Interviewer: The target is a tetracyclin repressor-like C-terminal domain-containing protein from Pusillimonas sp. ANT_WB101.

Target sequence: MSPARSCGCTTGSIATDLHAWAEQFFEEMTSEPGKAMVRDVIASTAGVGAPVPCSAFTREQIQTMLARAASRGEAAPDMDTVMDRFVAPVMYRNLFQSEPMSAERARALIQSCLDNSD

Starting nanobody, numbered sequentially: EVQLVESGGGLVQPGGSLRLSCTTSTSDFSIAVMGWYRQAPGKQRELVASIDIDGTTEYADSMKGRFTISRDNARNTVFLEMNNLTTEDTAVYYCNAMASDREGYLFLHWGQGTQVTVSS

Designer: All structures and binding effects here are computed, and would take experiments to confirm.

Interviewer: What does E58D+E103I+L106Y do to the starting design?

Designer: It is predicted to be severely damaging, leaving no reliable pose. The binder's Leu106, in CDR3, normally sits against target Val52, Met83, Val87 and Ala88, where tyrosine may be too bulky. Binder Glu58 and Glu103, which meet target Arg93 and Arg59, change too, so the cause is unresolved.

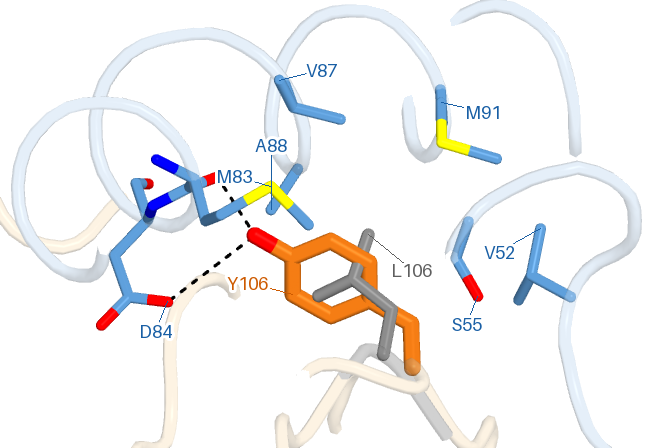
L106Y is shown near target Val52, Met83, Val87 and Ala88, with the old side chain gray, the new one orange and target residues blue. Each close-up shows one of several predicted models, with close polar atoms joined by dashes; the text follows the consensus of the predictions, so the two can differ.

Interviewer: And N96Y+L106K+L108Y, all in CDR3?

Designer: This is predicted to be very harmful, with no dependable placement. In the starting design, Asn96 hydrogen-bonds to target Tyr92 and Leu108 rests on target Ile42. Lysine at binder position 106 would put a charge among nonpolar side chains, a plausible cost.

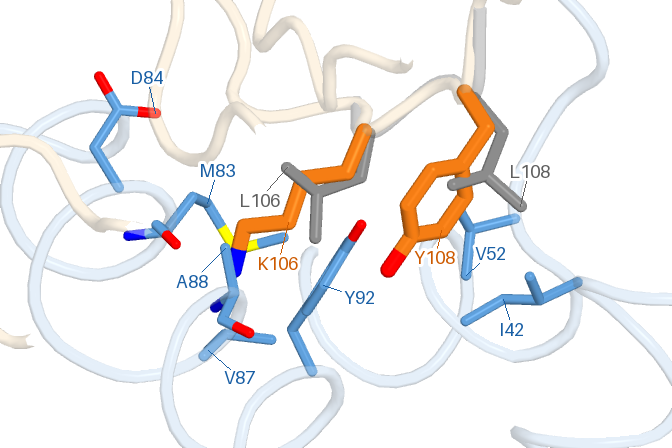
L108Y and L106K are laid onto the earlier pose near target Ile42, Val52 and Met83.

Interviewer: What about G35W+M98Y?

Designer: The pair is predicted to be highly damaging, and no convincing complex forms. The binder's Gly35, in CDR1, grazes target Tyr92, while its Met98 lies against target Val52, Ala88 and Tyr92. Two added aromatic groups may crowd that area.

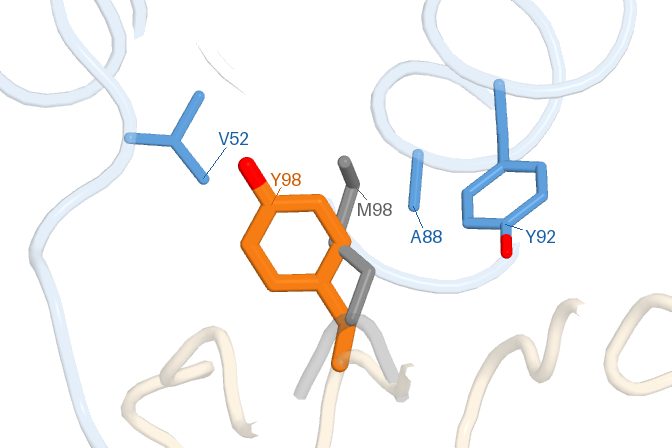
M98Y is laid onto the earlier pose beside target Val52, Ala88 and Tyr92.

Interviewer: How does V33I+D54G+Y105W fare?

Designer: It is predicted to be harmful. The binder's Val33 touches target Ala88, Pro89 and Tyr92, but isoleucine keeps only Tyr92. Glycine in CDR2 removes Asp54's salt bridge to target Arg105, and Trp105 in CDR3 keeps target Arg59 but loses Ala56. A new salt bridge from binder Glu58 to target Arg93 apparently cannot compensate.

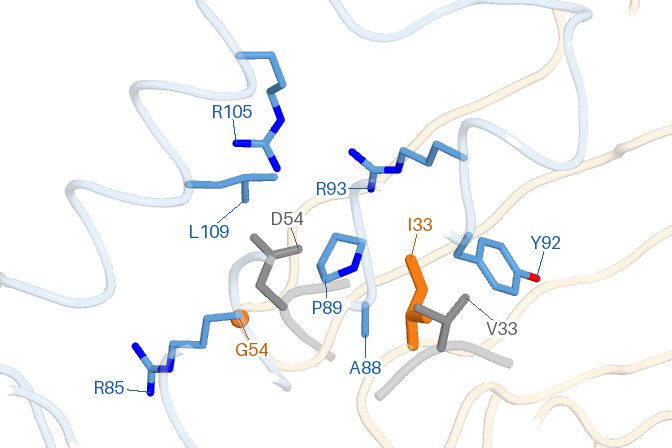
V33I and D54G are shown with target Ala88, Pro89, Tyr92 and Arg105.

Interviewer: What happens with G35E+G104D+F107Y?

Designer: They are predicted to be strongly damaging, and the pose becomes uncertain. Glutamate would bring a charge next to target Tyr92, and binder Asp104 might be repelled by target Asp80. The binder's Phe107, which lies on the target's loop residues Ala50 and Pro51, also gains a hydroxyl. Any of these could matter.

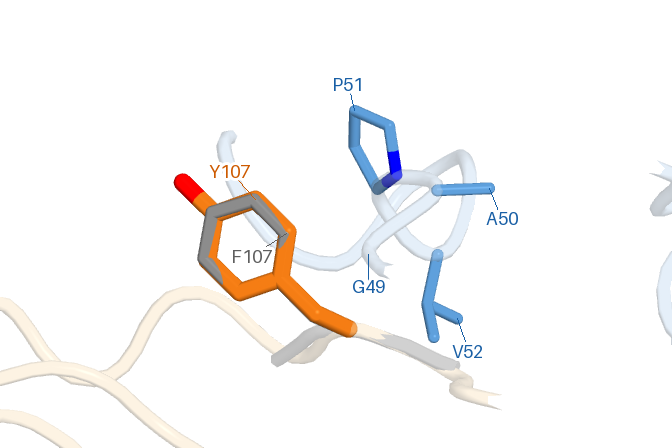
F107Y is laid onto the earlier pose by target Gly49, Ala50 and Pro51.

Interviewer: And Y59R+G104N?

Designer: That variant is predicted to be tolerated, with no real gain, so the starting design remains the running best. Binder position 59 makes no lasting contact either way. Where Gly104 only skims the target, asparagine settles against its Arg59, Met79 and Met83 and hydrogen-bonds to its Asp80. Binder Leu106 meanwhile loses target Val87. Added contacts need not improve a design.

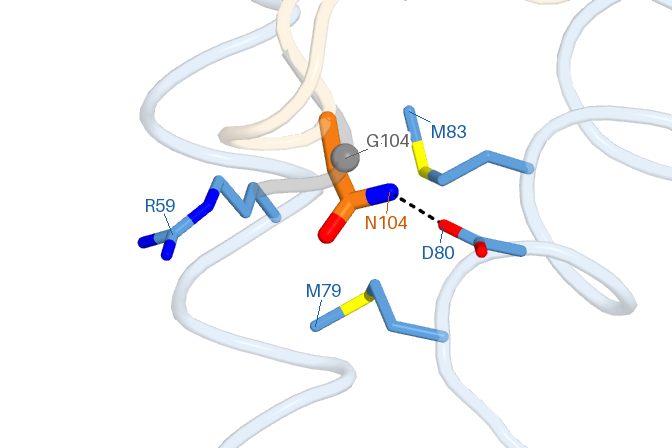
G104N is shown among target Arg59, Met79, Asp80 and Met83.

Interviewer: What comes of S30Q+N96Y?

Designer: The combination is predicted to be very damaging. In CDR1, glutamine loses Ser30's hydrogen bond to target Asp84. Binder Tyr96 still bonds to and touches target Tyr92, but the framework's Tyr37 loses both of its interactions with that residue. The larger ring may displace its neighbor.

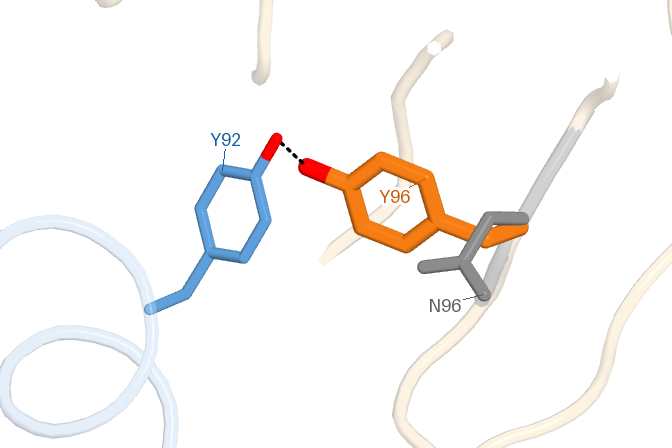
N96Y is shown next to target Tyr92.

Interviewer: How about S30L+D52F+L106I?

Designer: This set is predicted to be severely harmful. Leucine cannot supply Ser30's hydrogen bond to target Asp84. The binder's Phe52, in CDR2, trades a salt bridge with target Arg93 for packing on Pro89 and Tyr92. Binder Ile106 keeps leucine's contacts, so the lost polar interactions are the likelier explanation.

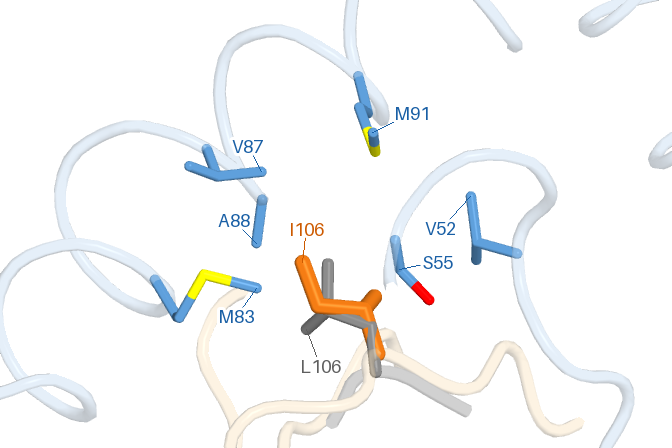
L106I is shown against target Val52, Met83, Val87 and Ala88.

Interviewer: What does G104V+Y105W+L108W do?

Designer: It is predicted to be highly damaging, yielding no trustworthy pose. All three enlarge CDR3 residues: Gly104 near target Met83, Tyr105 on target Ala56 and Arg59, and Leu108 on target Ile42. The loop may be unable to fit so much bulk.

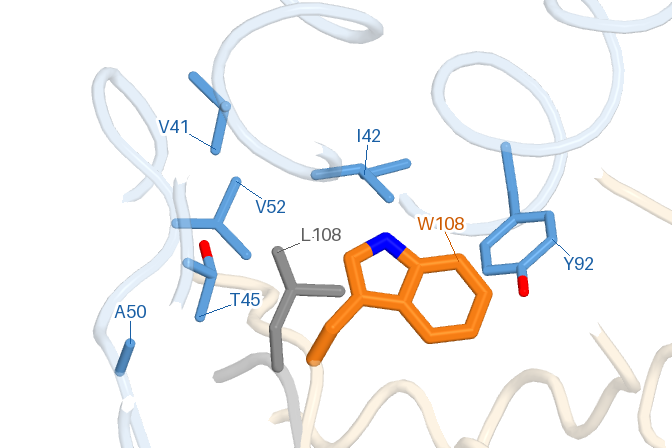
L108W is laid onto the earlier pose near target Val41, Ile42 and Val52.

Interviewer: And F107L+H109K?

Designer: These changes are predicted to be harmful. The binder's Phe107 and His109 rest on the target loop from Gly49 to Pro51, which leucine and lysine only brush. Flat rings may cover this stretch better, and new contacts elsewhere, including one with target Phe96, do not make up the difference.

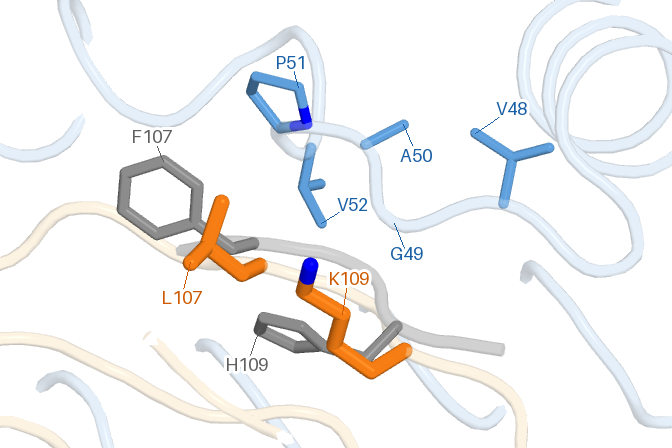
F107L and H109K are shown along target Gly49, Ala50 and Pro51.

Interviewer: Where does S30K+D54F+G104A lead?

Designer: It is predicted to be strongly harmful. Binder Lys30 replaces a hydrogen bond with salt bridges to target Asp80 and Asp84, and Ala104 gains packing on target Met79, Asp80 and Met83. However, Phe54 gives up the bridge to target Arg105 for contact with Arg85. That loss may contribute, but the contacts do not explain so large a drop.

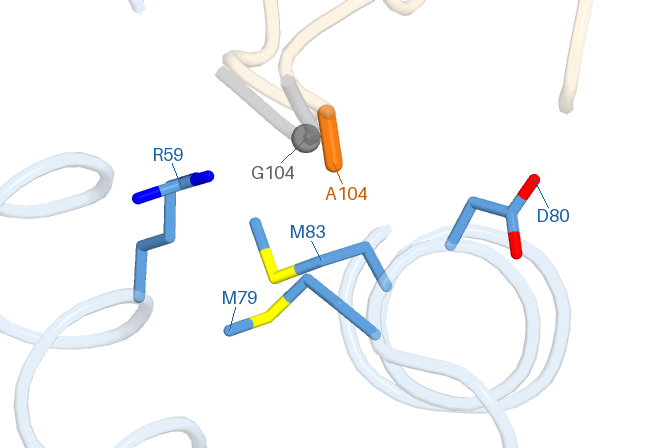
G104A is shown beside target Met79, Asp80 and Met83.

Interviewer: What about S100N+L108F?

Designer: The pair is predicted to be advantageous and becomes the running best. The binder's Ser100 hydrogen-bonds to target Asp84, and the longer asparagine reaches Asp80 too. Where Leu108 packs only on target Ile42, phenylalanine adds Val41, Val52 and Tyr92, and its backbone bonds to Gly49 as well as Ala50. An amide suits the acidic patch and a ring suits the nonpolar one, though their shares cannot be separated.

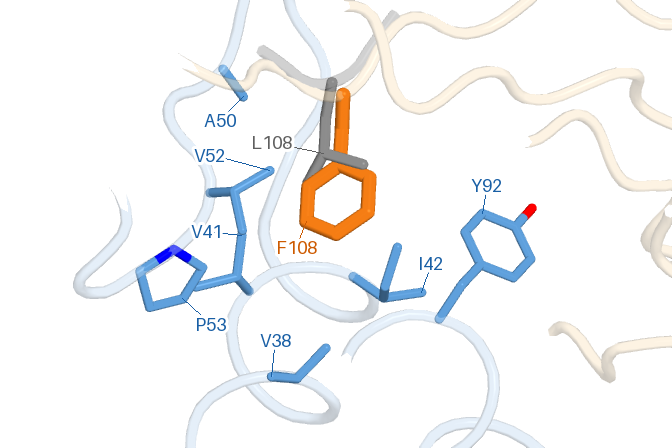
L108F is shown among target Val41, Ile42, Val52 and Tyr92.

Interviewer: On that new background, what does I53N+N100Y do?

Designer: It is predicted to be very harmful. In CDR2, asparagine loses Ile53's packing on target Asp84 and Arg85. Binder Tyr100 still hydrogen-bonds to Asp84 and to Asp80's backbone, but the binder's Ser30 and Ala32 both lose Asp84. The ring may push CDR1 away from that helix.

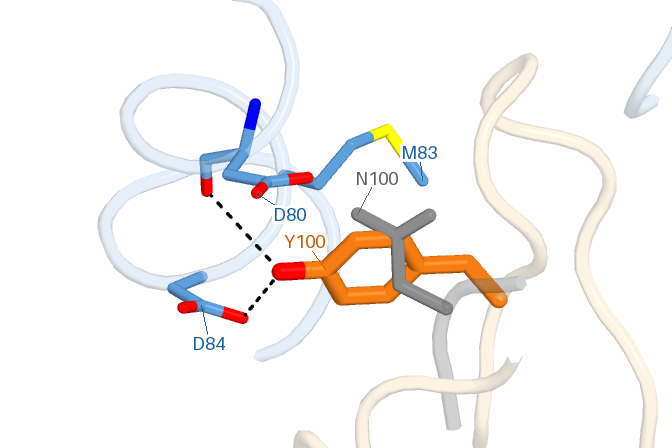
N100Y is shown with target Asp80, Met83 and Asp84.

Interviewer: And M98F+G104H+H109Y?

Designer: This variant is predicted to be helpful, and it takes over as the running best. Binder Phe98 keeps methionine's contacts with target Val52, Ala88 and Tyr92 and adds Met91, perhaps filling that nonpolar site better. His104, like the glycine, hardly meets the target. Tyr109 stays on target Gly49 but loses histidine's hydrogen bond there and its contact with Val48. Elsewhere, binder Asn100 and the backbone of Arg102 gain hydrogen bonds to target Arg59, while Tyr37 leaves target Tyr92. No single change can be credited.

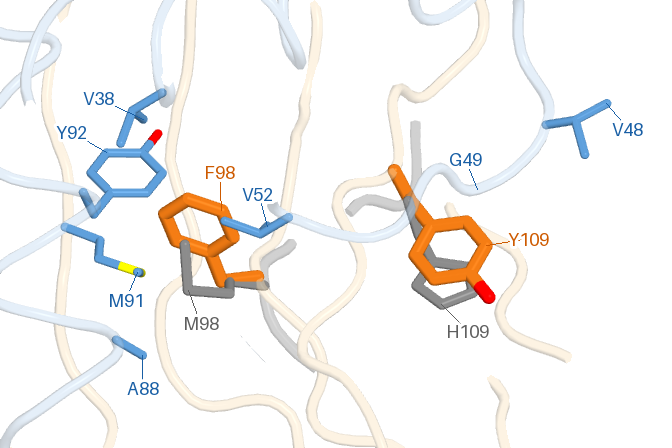
M98F and H109Y are shown with target Gly49, Val52, Ala88, Met91 and Tyr92.

Interviewer: How does R102K+F107Y+F108A compare?

Designer: It is predicted to be severely damaging. Binder Lys102 loses arginine's contacts with target Arg59 and Asp80, and Asn100 loses its bonds to both. Ala108 retains backbone bonding but no longer packs on target Ile42. Tyr107 keeps target Ala50 and Pro51 and adds Gly49, so the other two changes look more suspect.

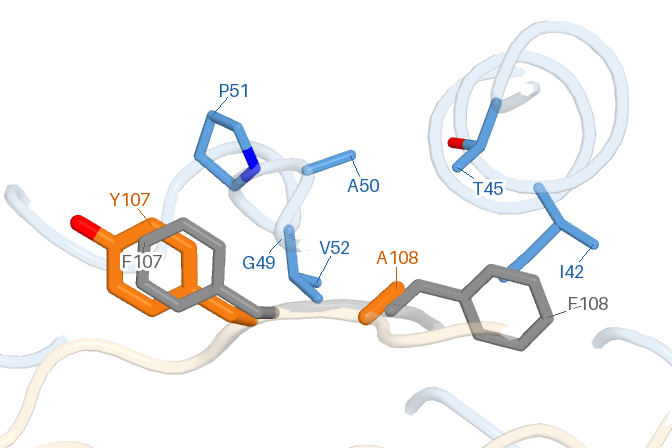
F108A and F107Y are shown near target Ile42, Gly49, Ala50 and Pro51.

Interviewer: What about M34I+Y59V+Y105D?

Designer: Together they are predicted to be damaging. Binder positions 34 and 59 stay at the fringe of the interface. Asp105 forms a salt bridge with target Arg59 but gives up tyrosine's packing on target Pro51 and Ala56, and binder Asn100 and Arg102 lose their bonds to Arg59. The new bridge may come at their expense.

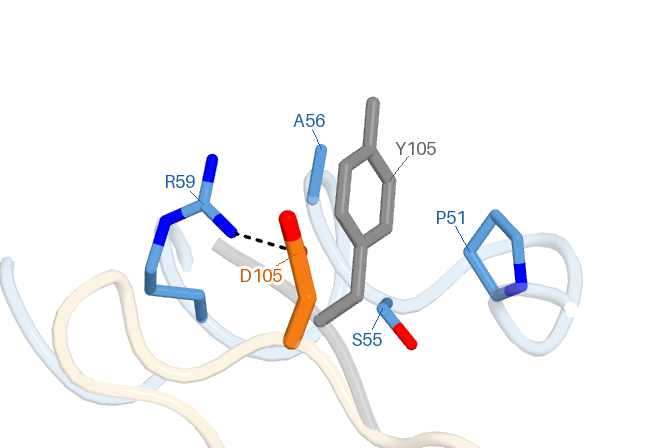
Y105D is shown with target Pro51, Ala56 and Arg59.

Interviewer: What is the effect of F98W+L106P?

Designer: The result is predicted to be highly harmful, with no credible binding arrangement. The binder's Leu106 uses its backbone to hydrogen-bond with target Val52 and Ser55, and proline has no backbone NH to donate. Tryptophan may also be too large for Phe98's place against target Ala88 and Met91.

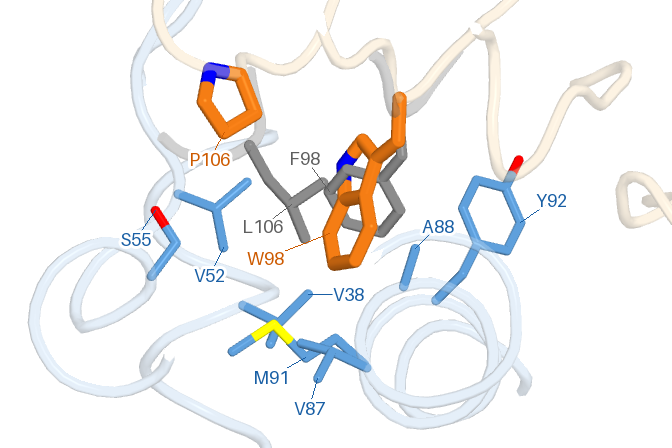
L106P and F98W are laid onto the earlier pose near target Val52, Ser55, Ala88 and Met91.

Interviewer: And S30K+T57D+F98V?

Designer: These are predicted to be very damaging. Binder Val98 reaches only target Tyr92, losing Val52, Ala88 and Met91, probably because it is too short. Lys30 loses serine's bond to target Asp84 and forms no salt bridge this time. Binder position 57 stays out of contact.

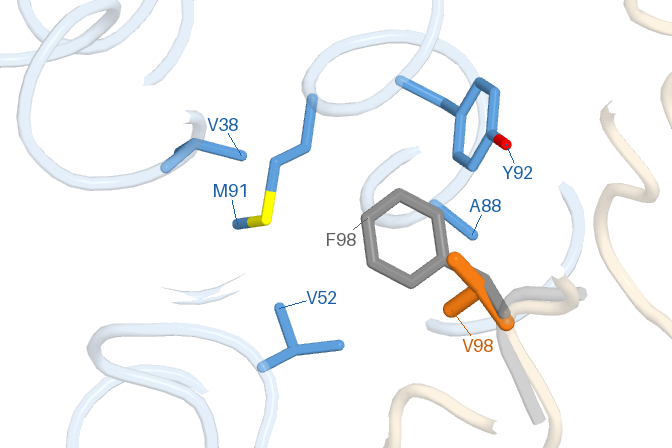
F98V is shown with target Val52, Ala88, Met91 and Tyr92.

Interviewer: Which design is best overall?

Designer: The one carrying S100N+L108F and M98F+G104H+H109Y. It has a confidently modelled interface and is predicted to improve on the start.

Its sequence is: EVQLVESGGGLVQPGGSLRLSCTTSTSDFSIAVMGWYRQAPGKQRELVASIDIDGTTEYADSMKGRFTISRDNARNTVFLEMNNLTTEDTAVYYCNAFANDREHYLFFYWGQGTQVTVSS

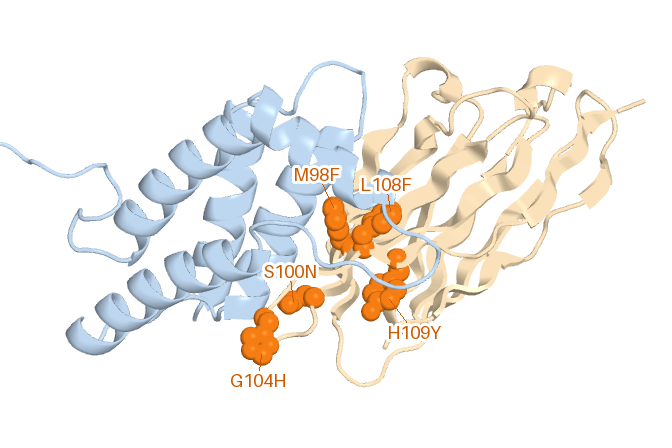
The final complex shows the target in pale blue, the binder in pale orange and the side chains that differ from the start as orange spheres.

Interviewer: What does this target want from a binder?

Designer: The predictions favor a CDR3 that combines nonpolar packing with hydrogen bonds, though grouped changes make each position's preference an inference. They favor binder Phe98 against target Val52, Ala88, Met91 and Tyr92, and Phe108 against target Ile42. Leu106 and Phe108 bond backbone to backbone with the target's Val52 and Ala50, while aromatic rings at binder positions 105, 107 and 109 cover the same loop.

On the polar side, they favor compact hydrogen-bonding residues: binder Ser30 for target Asp84, Asn96 for target Tyr92, and Asn100 for target Arg59, Asp80 and Asp84. Binder Val33 packs on target Ala88, Pro89 and Tyr92, and Glu58 pairs with target Arg93.

They disfavor variants that enlarge binder Gly35, replace Ser30 or Leu106, or put tyrosine at 96 or 100. At 98 and 108, tyrosine, tryptophan and small side chains appear only in variants predicted to be much worse, which suggests that a close fit matters more than size alone.